# Side-chain substitutions in a minibinder against a Chryseobacterium acyl carrier protein

The surface covered by the binder on the acyl carrier protein from Chryseobacterium consisted of strands and their connecting loops, with exposed leucines and a methionine lying among acidic side chains. The binder, a helical protein of 91 residues, met this surface mainly through its first and second helices. All structures described here were computed, and the effects on binding are estimates that have not been tested by experiment.

Target sequence: MKIEEIKTRLEAEGYSVMLLKDASLTVGQDDGYDKELGLKMLKNAFGVELKSDLIVADYAIGQIPIEKEFKTIEEFLKFVRQVFPLEG

Starting binder sequence: SRQVREFRRKGLKVLAQLKGLVKAGGSKEAQERYFSAFIRLLRQNEAEDYADEAERLLQEFLRDPGLAAAIYEKFVAIFHAVEARLKRQAQ

Modelled complex:
Amino acid sequence: MKIEEIKTRLEAEGYSVMLLKDASLTVGQDDGYDKELGLKMLKNAFGVELKSDLIVADYAIGQIPIEKEFKTIEEFLKFVRQVFPLEG
Amino acid sequence: SRQVREFRRKGLKVLAQLKGLVKAGGSKEAQERYFSAFIRLLRQNEAEDYADEAERLLQEFLRDPGLAAAIYEKFVAIFHAVEARLKRQAQ
Repeated sequence: MKIEEIKTRLEAEGYSVMLLKDASLTVGQDDGYDKELGLKMLKNAFGVELKSDLIVADYAIGQIPIEKEFKTIEEFLKFVRQVFPLEG
Repeated sequence: SRQVREFRRKGLKVLAQLKGLVKAGGSKEAQERYFSAFIRLLRQNEAEDYADEAERLLQEFLRDPGLAAAIYEKFVAIFHAVEARLKRQAQ
């Protein structure tokens, strides 16, 4: 499994994905361009990285940082839909 | 309270995207863009003292990009301090 496949599958679900390096993504819901800050904005952004055979999601619940691992892209996508549902 | 919500909303988004770049070892130029955007957000919220401190931290990063993670954590601390100040001002 490759990071580009994970990116493609997330984009097919409607998420915005920034590829940071070969094995690392930032994922979120598109929130438009902020002209004053000069940046494209993502809401509810979380990190994804591919370590060997494992997909690792990096996020927080409140103040608690969490890493969660997935062996398959299907388990990962199910988690993403449940925990980071797209709005509207 | 609207100012507090907007500061928090924008700040969290900038810091989350910057965290990704810092963790992944993104380019110096990309990281600088996000650090600078956060400083602009501080100035937009009248936190000039914190913006001056963040500018000094940005200069440290530019001299030594290996300090990115440590400097990022200091930016997170500044975010929380400014949010707390804005909450007090809203009461």

Each design carried a single substitution in the best design so far and was compared with it.

## The end of helix 1

Glutamine in place of the binder's Lys23 was predicted to weaken binding greatly. The lysine had formed salt bridges with the target's Glu49 and Asp58, whereas the variant could not be placed reliably on the target. A neutral amide cannot form salt bridges, which suggested that the starting design depended on a positive charge near these carboxylates.

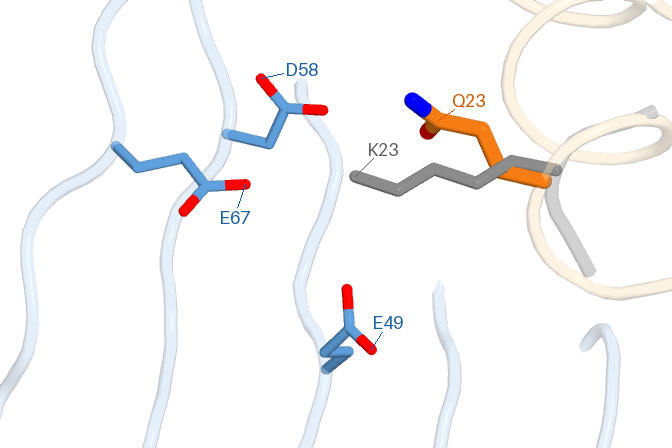
Glutamine in place of Lys23, overlaid on the earlier pose, with the old side chain in gray, the new one in orange and the target's Glu49, Asp58 and Glu67 in blue. Dashes in these pictures mark polar contacts in a single prediction; a bond that most other predictions lack is treated as absent in the text.

With tyrosine in place of Lys23, predicted affinity was much lower. Again no well-defined complex emerged. The aromatic ring and its hydroxyl apparently could not make up for the lost attraction to the target's Glu49 and Asp58, and the lysine was retained.

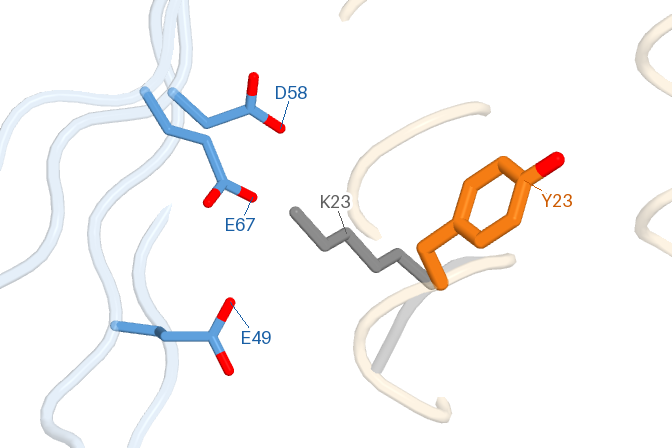
Tyrosine in place of Lys23, overlaid on the earlier pose, with the target's Glu49, Asp58 and Glu67.

## Around the target's Leu37

The design with valine in place of Leu41, in helix 2, was expected to be a far weaker binder. The leucine had only grazed the target's Leu37, yet the variant had no dependable binding position, so the contacts did not explain the result. Valine is shorter and less suited to helices, and it may have disturbed the binder's own structure.

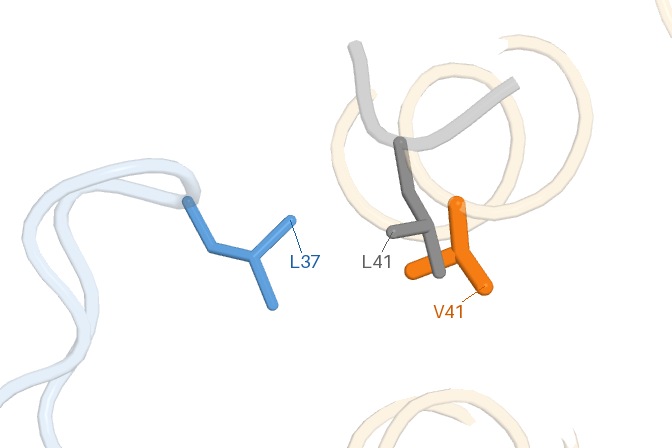
Valine in place of Leu41, with the target's Leu37.

Glutamine in place of the neighboring Arg40 lowered predicted affinity sharply. The arginine had rested against the target's Leu37 and hydrogen-bonded to its backbone; with glutamine, the arrangement of the complex was uncertain. The shorter, uncharged side chain may have been unable to hold this target loop.

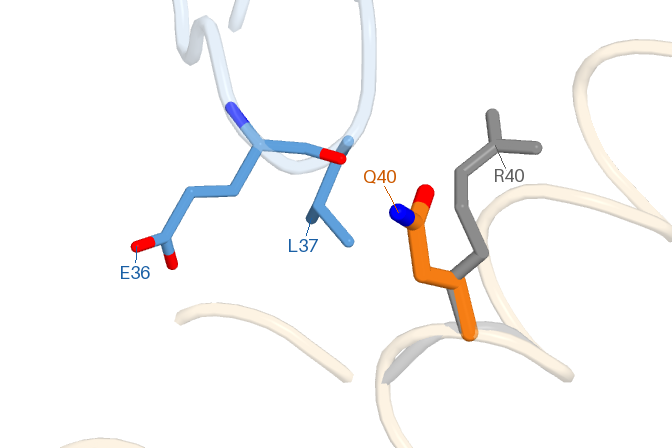
Glutamine in place of Arg40, overlaid on the earlier pose, with the target's Glu36 and Leu37.

In helix 1, isoleucine in place of Lys10 was predicted to weaken binding severely. The lysine had combined a salt bridge to the target's Asp34 with packing against its Leu37, and no trustworthy complex was obtained without it. Isoleucine offers nonpolar surface but no charge, so loss of the ion pair was a plausible cause. The starting sequence remained the best design so far.

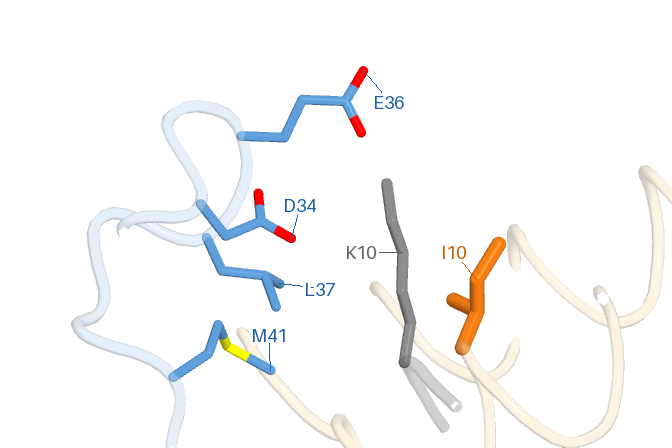
Isoleucine in place of Lys10, with the target's Asp34, Glu36, Leu37 and Met41.

## The middle of helix 1

With arginine in place of Lys19, predicted affinity was much higher. The lysine had made no consistent contact with the target, whereas the arginine formed a salt bridge with the target's Asp58. Both side chains are positive, so the gain probably came from the longer reach of arginine and the good fit of its flat guanidinium group to a carboxylate. Arg19 was carried forward.

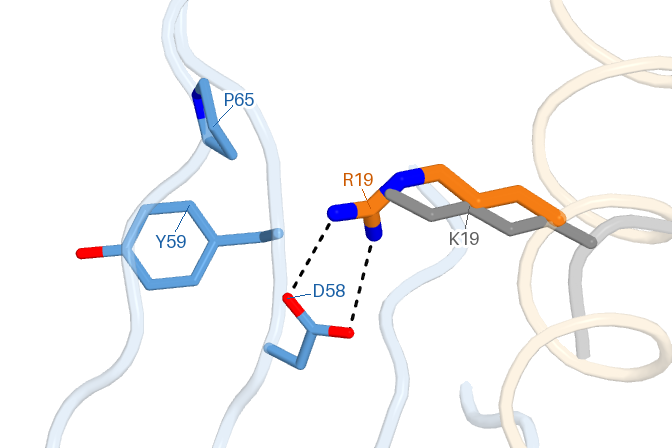
Arginine in place of Lys19, with the target's Asp58, Tyr59 and Pro65.

Serine in place of Lys13 was predicted to strengthen binding greatly. The lysine had paired with the target's Asp31 and lain against its Met41 and Lys43. Serine gave up the salt bridge but still touched Met41, and it hydrogen-bonded to the backbone of the target's Leu42.

Contacts also shifted elsewhere. The binder's Ala16 met the target's Ala45, and His80 in helix 4 met the target's Gln63. Meanwhile the binder's Gln17 lost its own hydrogen bond to the Leu42 backbone, and its Ala37 parted from the target's Leu37. The small side chain may have let the helix settle against the strand in a way that outweighed the lost ion pair. Ser13 joined Arg19 in the best design so far.

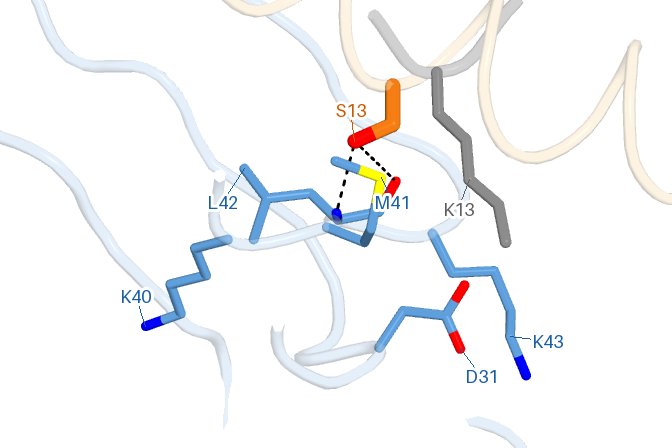
Serine in place of Lys13, with the target's Asp31, Lys40, Met41, Leu42 and Lys43.

## The target's Leu39 and Leu20

Tryptophan in place of Tyr34, in helix 2, gave a lower predicted affinity. Either ring lay against the target's Leu39, but with tryptophan the binder's Val14 lost contact with that leucine. The binder's Arg40 also lost its hydrogen bond to the backbone of the target's Glu36 and its packing against the adjacent Leu37. The larger ring seemed to displace its neighbors, and tyrosine was kept.

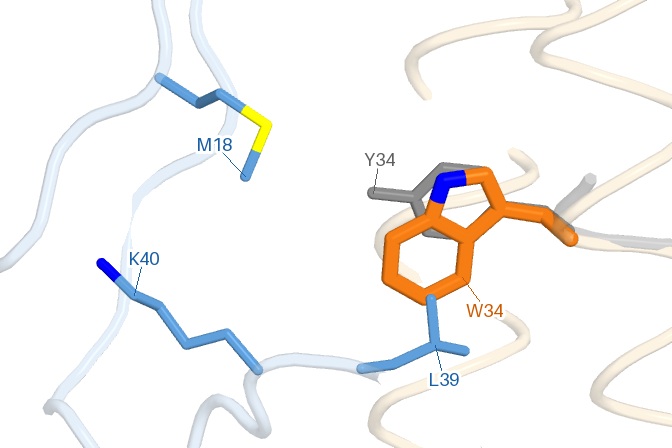
Tryptophan in place of Tyr34, with the target's Met18, Leu39 and Lys40.

Isoleucine in place of Leu21, in helix 1, left predicted affinity essentially unchanged. Both isomers made only glancing contact with the target's Leu20, so their different branching probably mattered little to the interface. The substitution was not adopted.

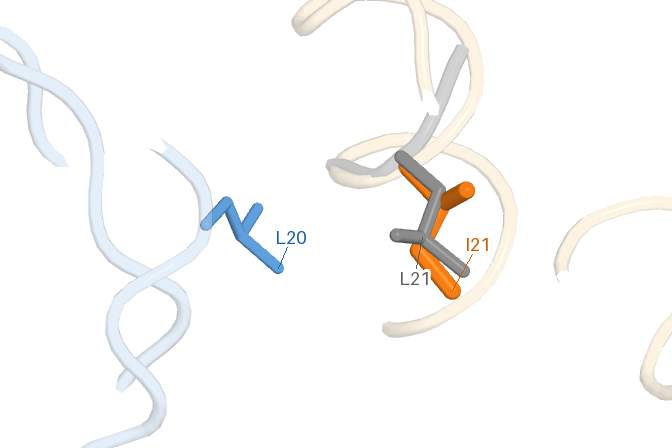
Isoleucine in place of Leu21, with the target's Leu20.

## The acidic patches along helix 1

The design with aspartate in place of Lys23 was expected to be a weaker binder. In the best design so far, the lysine formed salt bridges with the target's Asp58 and Glu67. Aspartate removed these and brought a negative charge close to Asp58, presumably turning attraction into repulsion. Lys23 stayed.

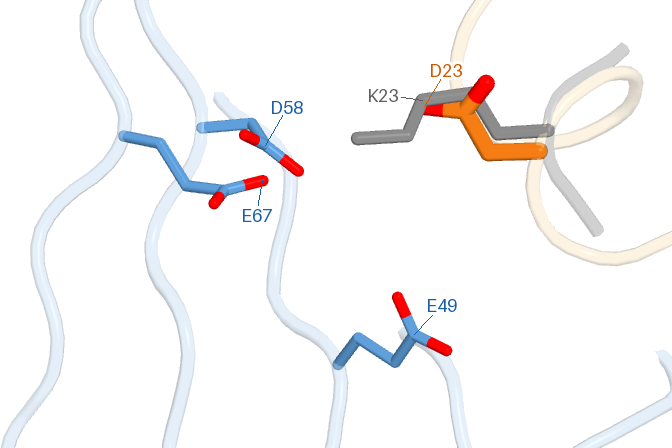
Aspartate in place of Lys23, with the target's Glu49, Asp58 and Glu67.

Leucine in place of Ala24 was predicted neither to strengthen nor to weaken binding appreciably. The alanine had touched the target's Leu20. The leucine instead lay against the target's Ser24, Gly47 and Glu49, and its backbone hydrogen-bonded to that serine. The binder's Arg19 gained contact with the target's Tyr59, while the binder's Val14 lost contact with the target's Leu39. Gains and losses appeared to cancel, and alanine was retained.

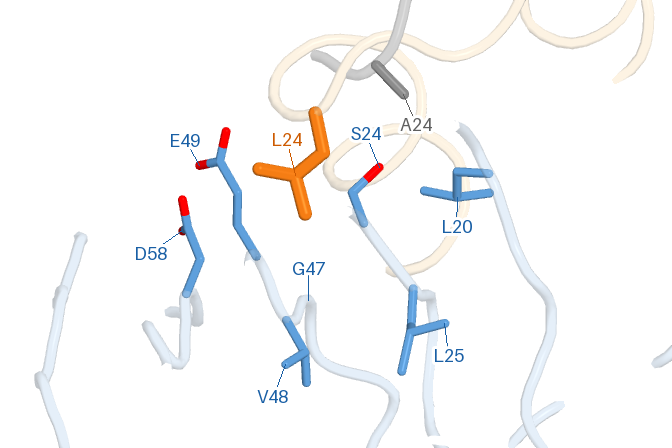
Leucine in place of Ala24, with target residues including Leu20, Ser24, Gly47 and Glu49.

With arginine in place of Lys10, predicted affinity was about the same. Arginine preserved the salt bridge to the target's Asp34 and the packing against its Leu37, and added a salt bridge to its Glu36 while losing contact with its Met41. Taken with the isoleucine result, this suggested that a long, positive side chain mattered here, while a further ion pair brought no net benefit. The lysine was kept.

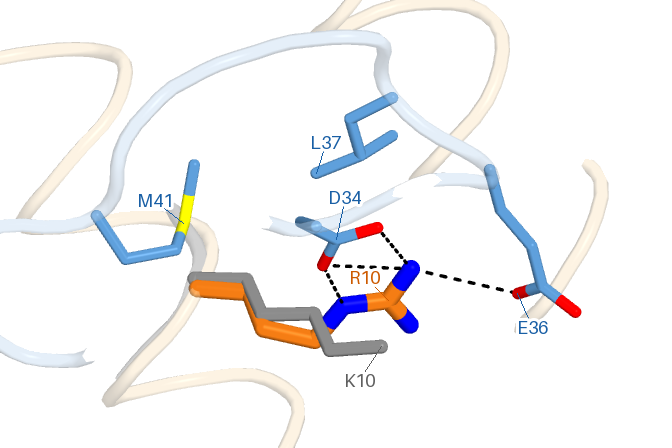
Arginine in place of Lys10, with the target's Asp34, Glu36, Leu37 and Met41.

## The binder's loops

Glutamate in place of Gly26, in the loop after helix 1, was predicted to strengthen binding. The glycine had no lasting contact with the target. Glutamate lay against the target's Leu20 and Lys21 and hydrogen-bonded to the backbone of that lysine. No salt bridge was seen despite the opposite charges, so the gain more likely reflected the added packing and hydrogen bond. Glu26 was carried forward with Ser13 and Arg19.

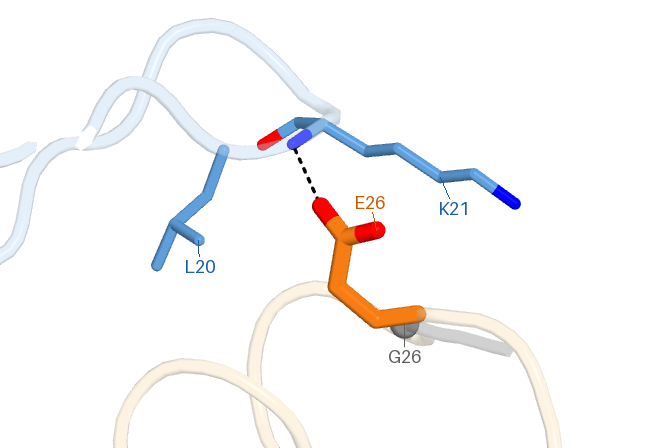
Glutamate in place of Gly26, with the target's Leu20 and Lys21.

Glycine in place of Glu46, in the loop after helix 2, made little difference to predicted affinity. Neither residue engaged the target consistently, which probably explained the tolerance. The substitution was not kept.

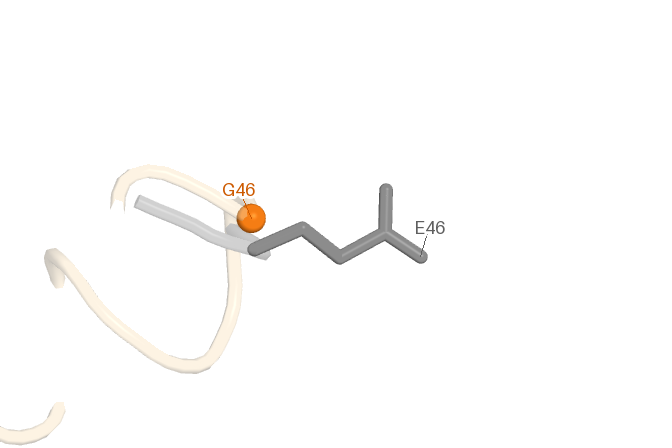
Glycine in place of Glu46, with no target residue near enough to be drawn.

## The margins of the interface

The design with arginine in place of Ala16, in helix 1, was expected to be a comparable binder. Like the alanine, the arginine rested against the target's Ala45, and it formed no salt bridge. Elsewhere the binder's Ala24 gained contact with the target's Asp22, and the binder's Ala37 with the target's Leu37. These additions apparently counted for little, and Ala16 remained.

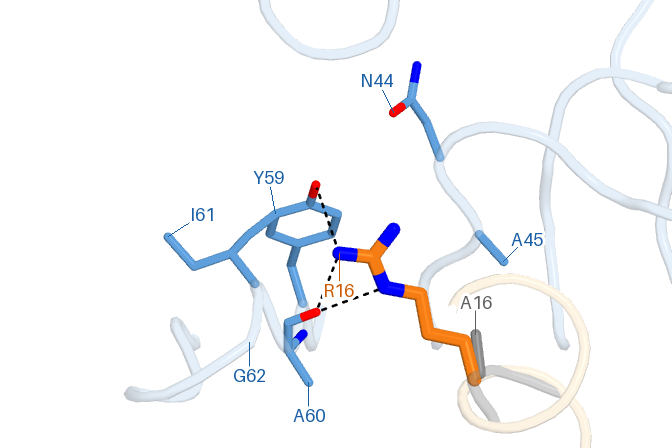
Arginine in place of Ala16, with target residues including Asn44, Ala45 and Tyr59.

Asparagine in place of Lys23 left predicted affinity about level. The salt bridges to the target's Glu49 and Asp58 disappeared, and the asparagine only brushed Asp58. Neutral residues here had been very costly in the starting design, but the binder now carried Arg19, which also paired with Asp58, as well as Ser13 and Glu26. These may have made the lysine dispensable, although a difference between asparagine and the earlier replacements could not be excluded. Lys23 was retained.

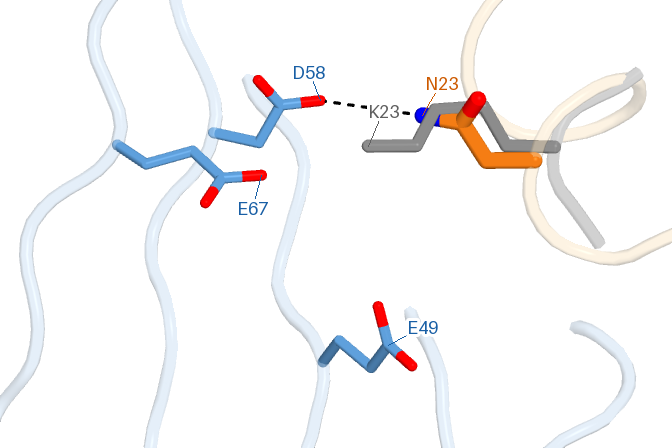
Asparagine in place of Lys23, with the target's Glu49, Asp58 and Glu67.

With lysine in place of Arg40, in helix 2, binding was predicted to be similar. The arginine had hydrogen-bonded to the backbone of the target's Glu36 and Leu37 and lain against the leucine. Lysine kept the bond to Glu36 and packed against both residues. Given the earlier result with glutamine, length and positive charge seemed more important than the guanidinium group itself. The arginine stayed.

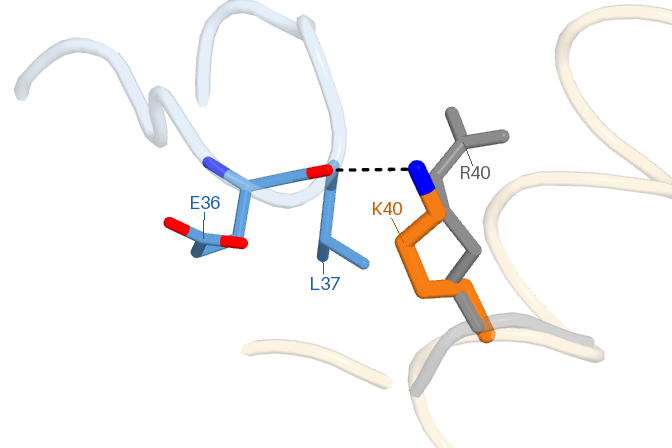
Lysine in place of Arg40, with the target's Glu36 and Leu37.

Aspartate in place of Gly25, in the loop after helix 1, had no clear effect on predicted affinity. The glycine backbone had hydrogen-bonded to the target's Lys21, which the aspartate scarcely reached. That bond was therefore probably a minor contributor, and the substitution was not adopted.

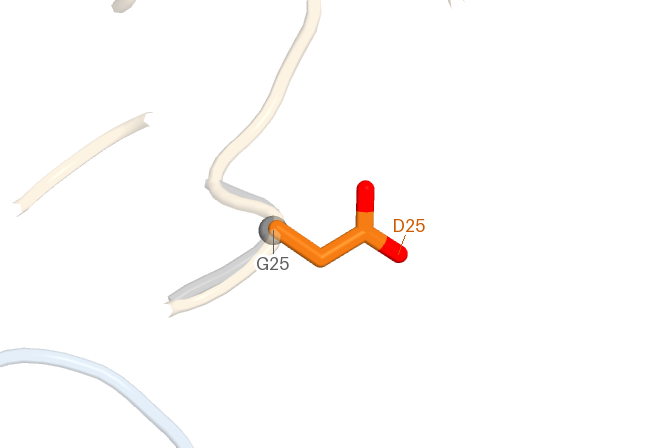
Aspartate in place of Gly25, with no target residue close enough to be shown.

## The interface as a whole

The best design overall carried serine in place of Lys13, arginine in place of Lys19 and glutamate in place of Gly26. Its predicted affinity was much higher than that of the starting design, and its interface was modeled with confidence.

Final binder sequence: SRQVREFRRKGLSVLAQLRGLVKAGESKEAQERYFSAFIRLLRQNEAEDYADEAERLLQEFLRDPGLAAAIYEKFVAIFHAVEARLKRQAQ

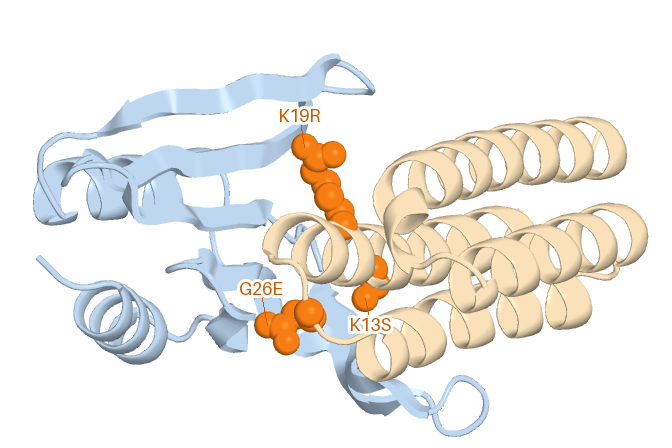
The final complex, with the target in pale blue, the binder in pale orange and the side chains that differ from the start as orange spheres.

The predictions favored a binder whose first helix presented long, positive side chains to the target's carboxylates: lysine or arginine at position 10 for Asp34, arginine at 19 for Asp58, and lysine at 23 for Glu49 and Asp58, although asparagine was tolerated at 23 once the three substitutions were present. They also favored side chains that hydrogen-bonded to the target's backbone, namely a small serine at binder position 13, glutamate at 26, and arginine or lysine at 40. Alongside these, the binder's Val14, Arg33, Tyr34 and Ala37 surrounded the target's Leu39, while its Arg9 paired with the target's Asp31 and its Gln17 lay against the target's Leu42.

The predictions argued against isoleucine at binder position 10, glutamine at 40, the bulk of tryptophan at 34 and valine at 41. At position 23, they disfavored a negative charge, and also the neutral residues tried when no other binder side chain was paired with the target's Asp58.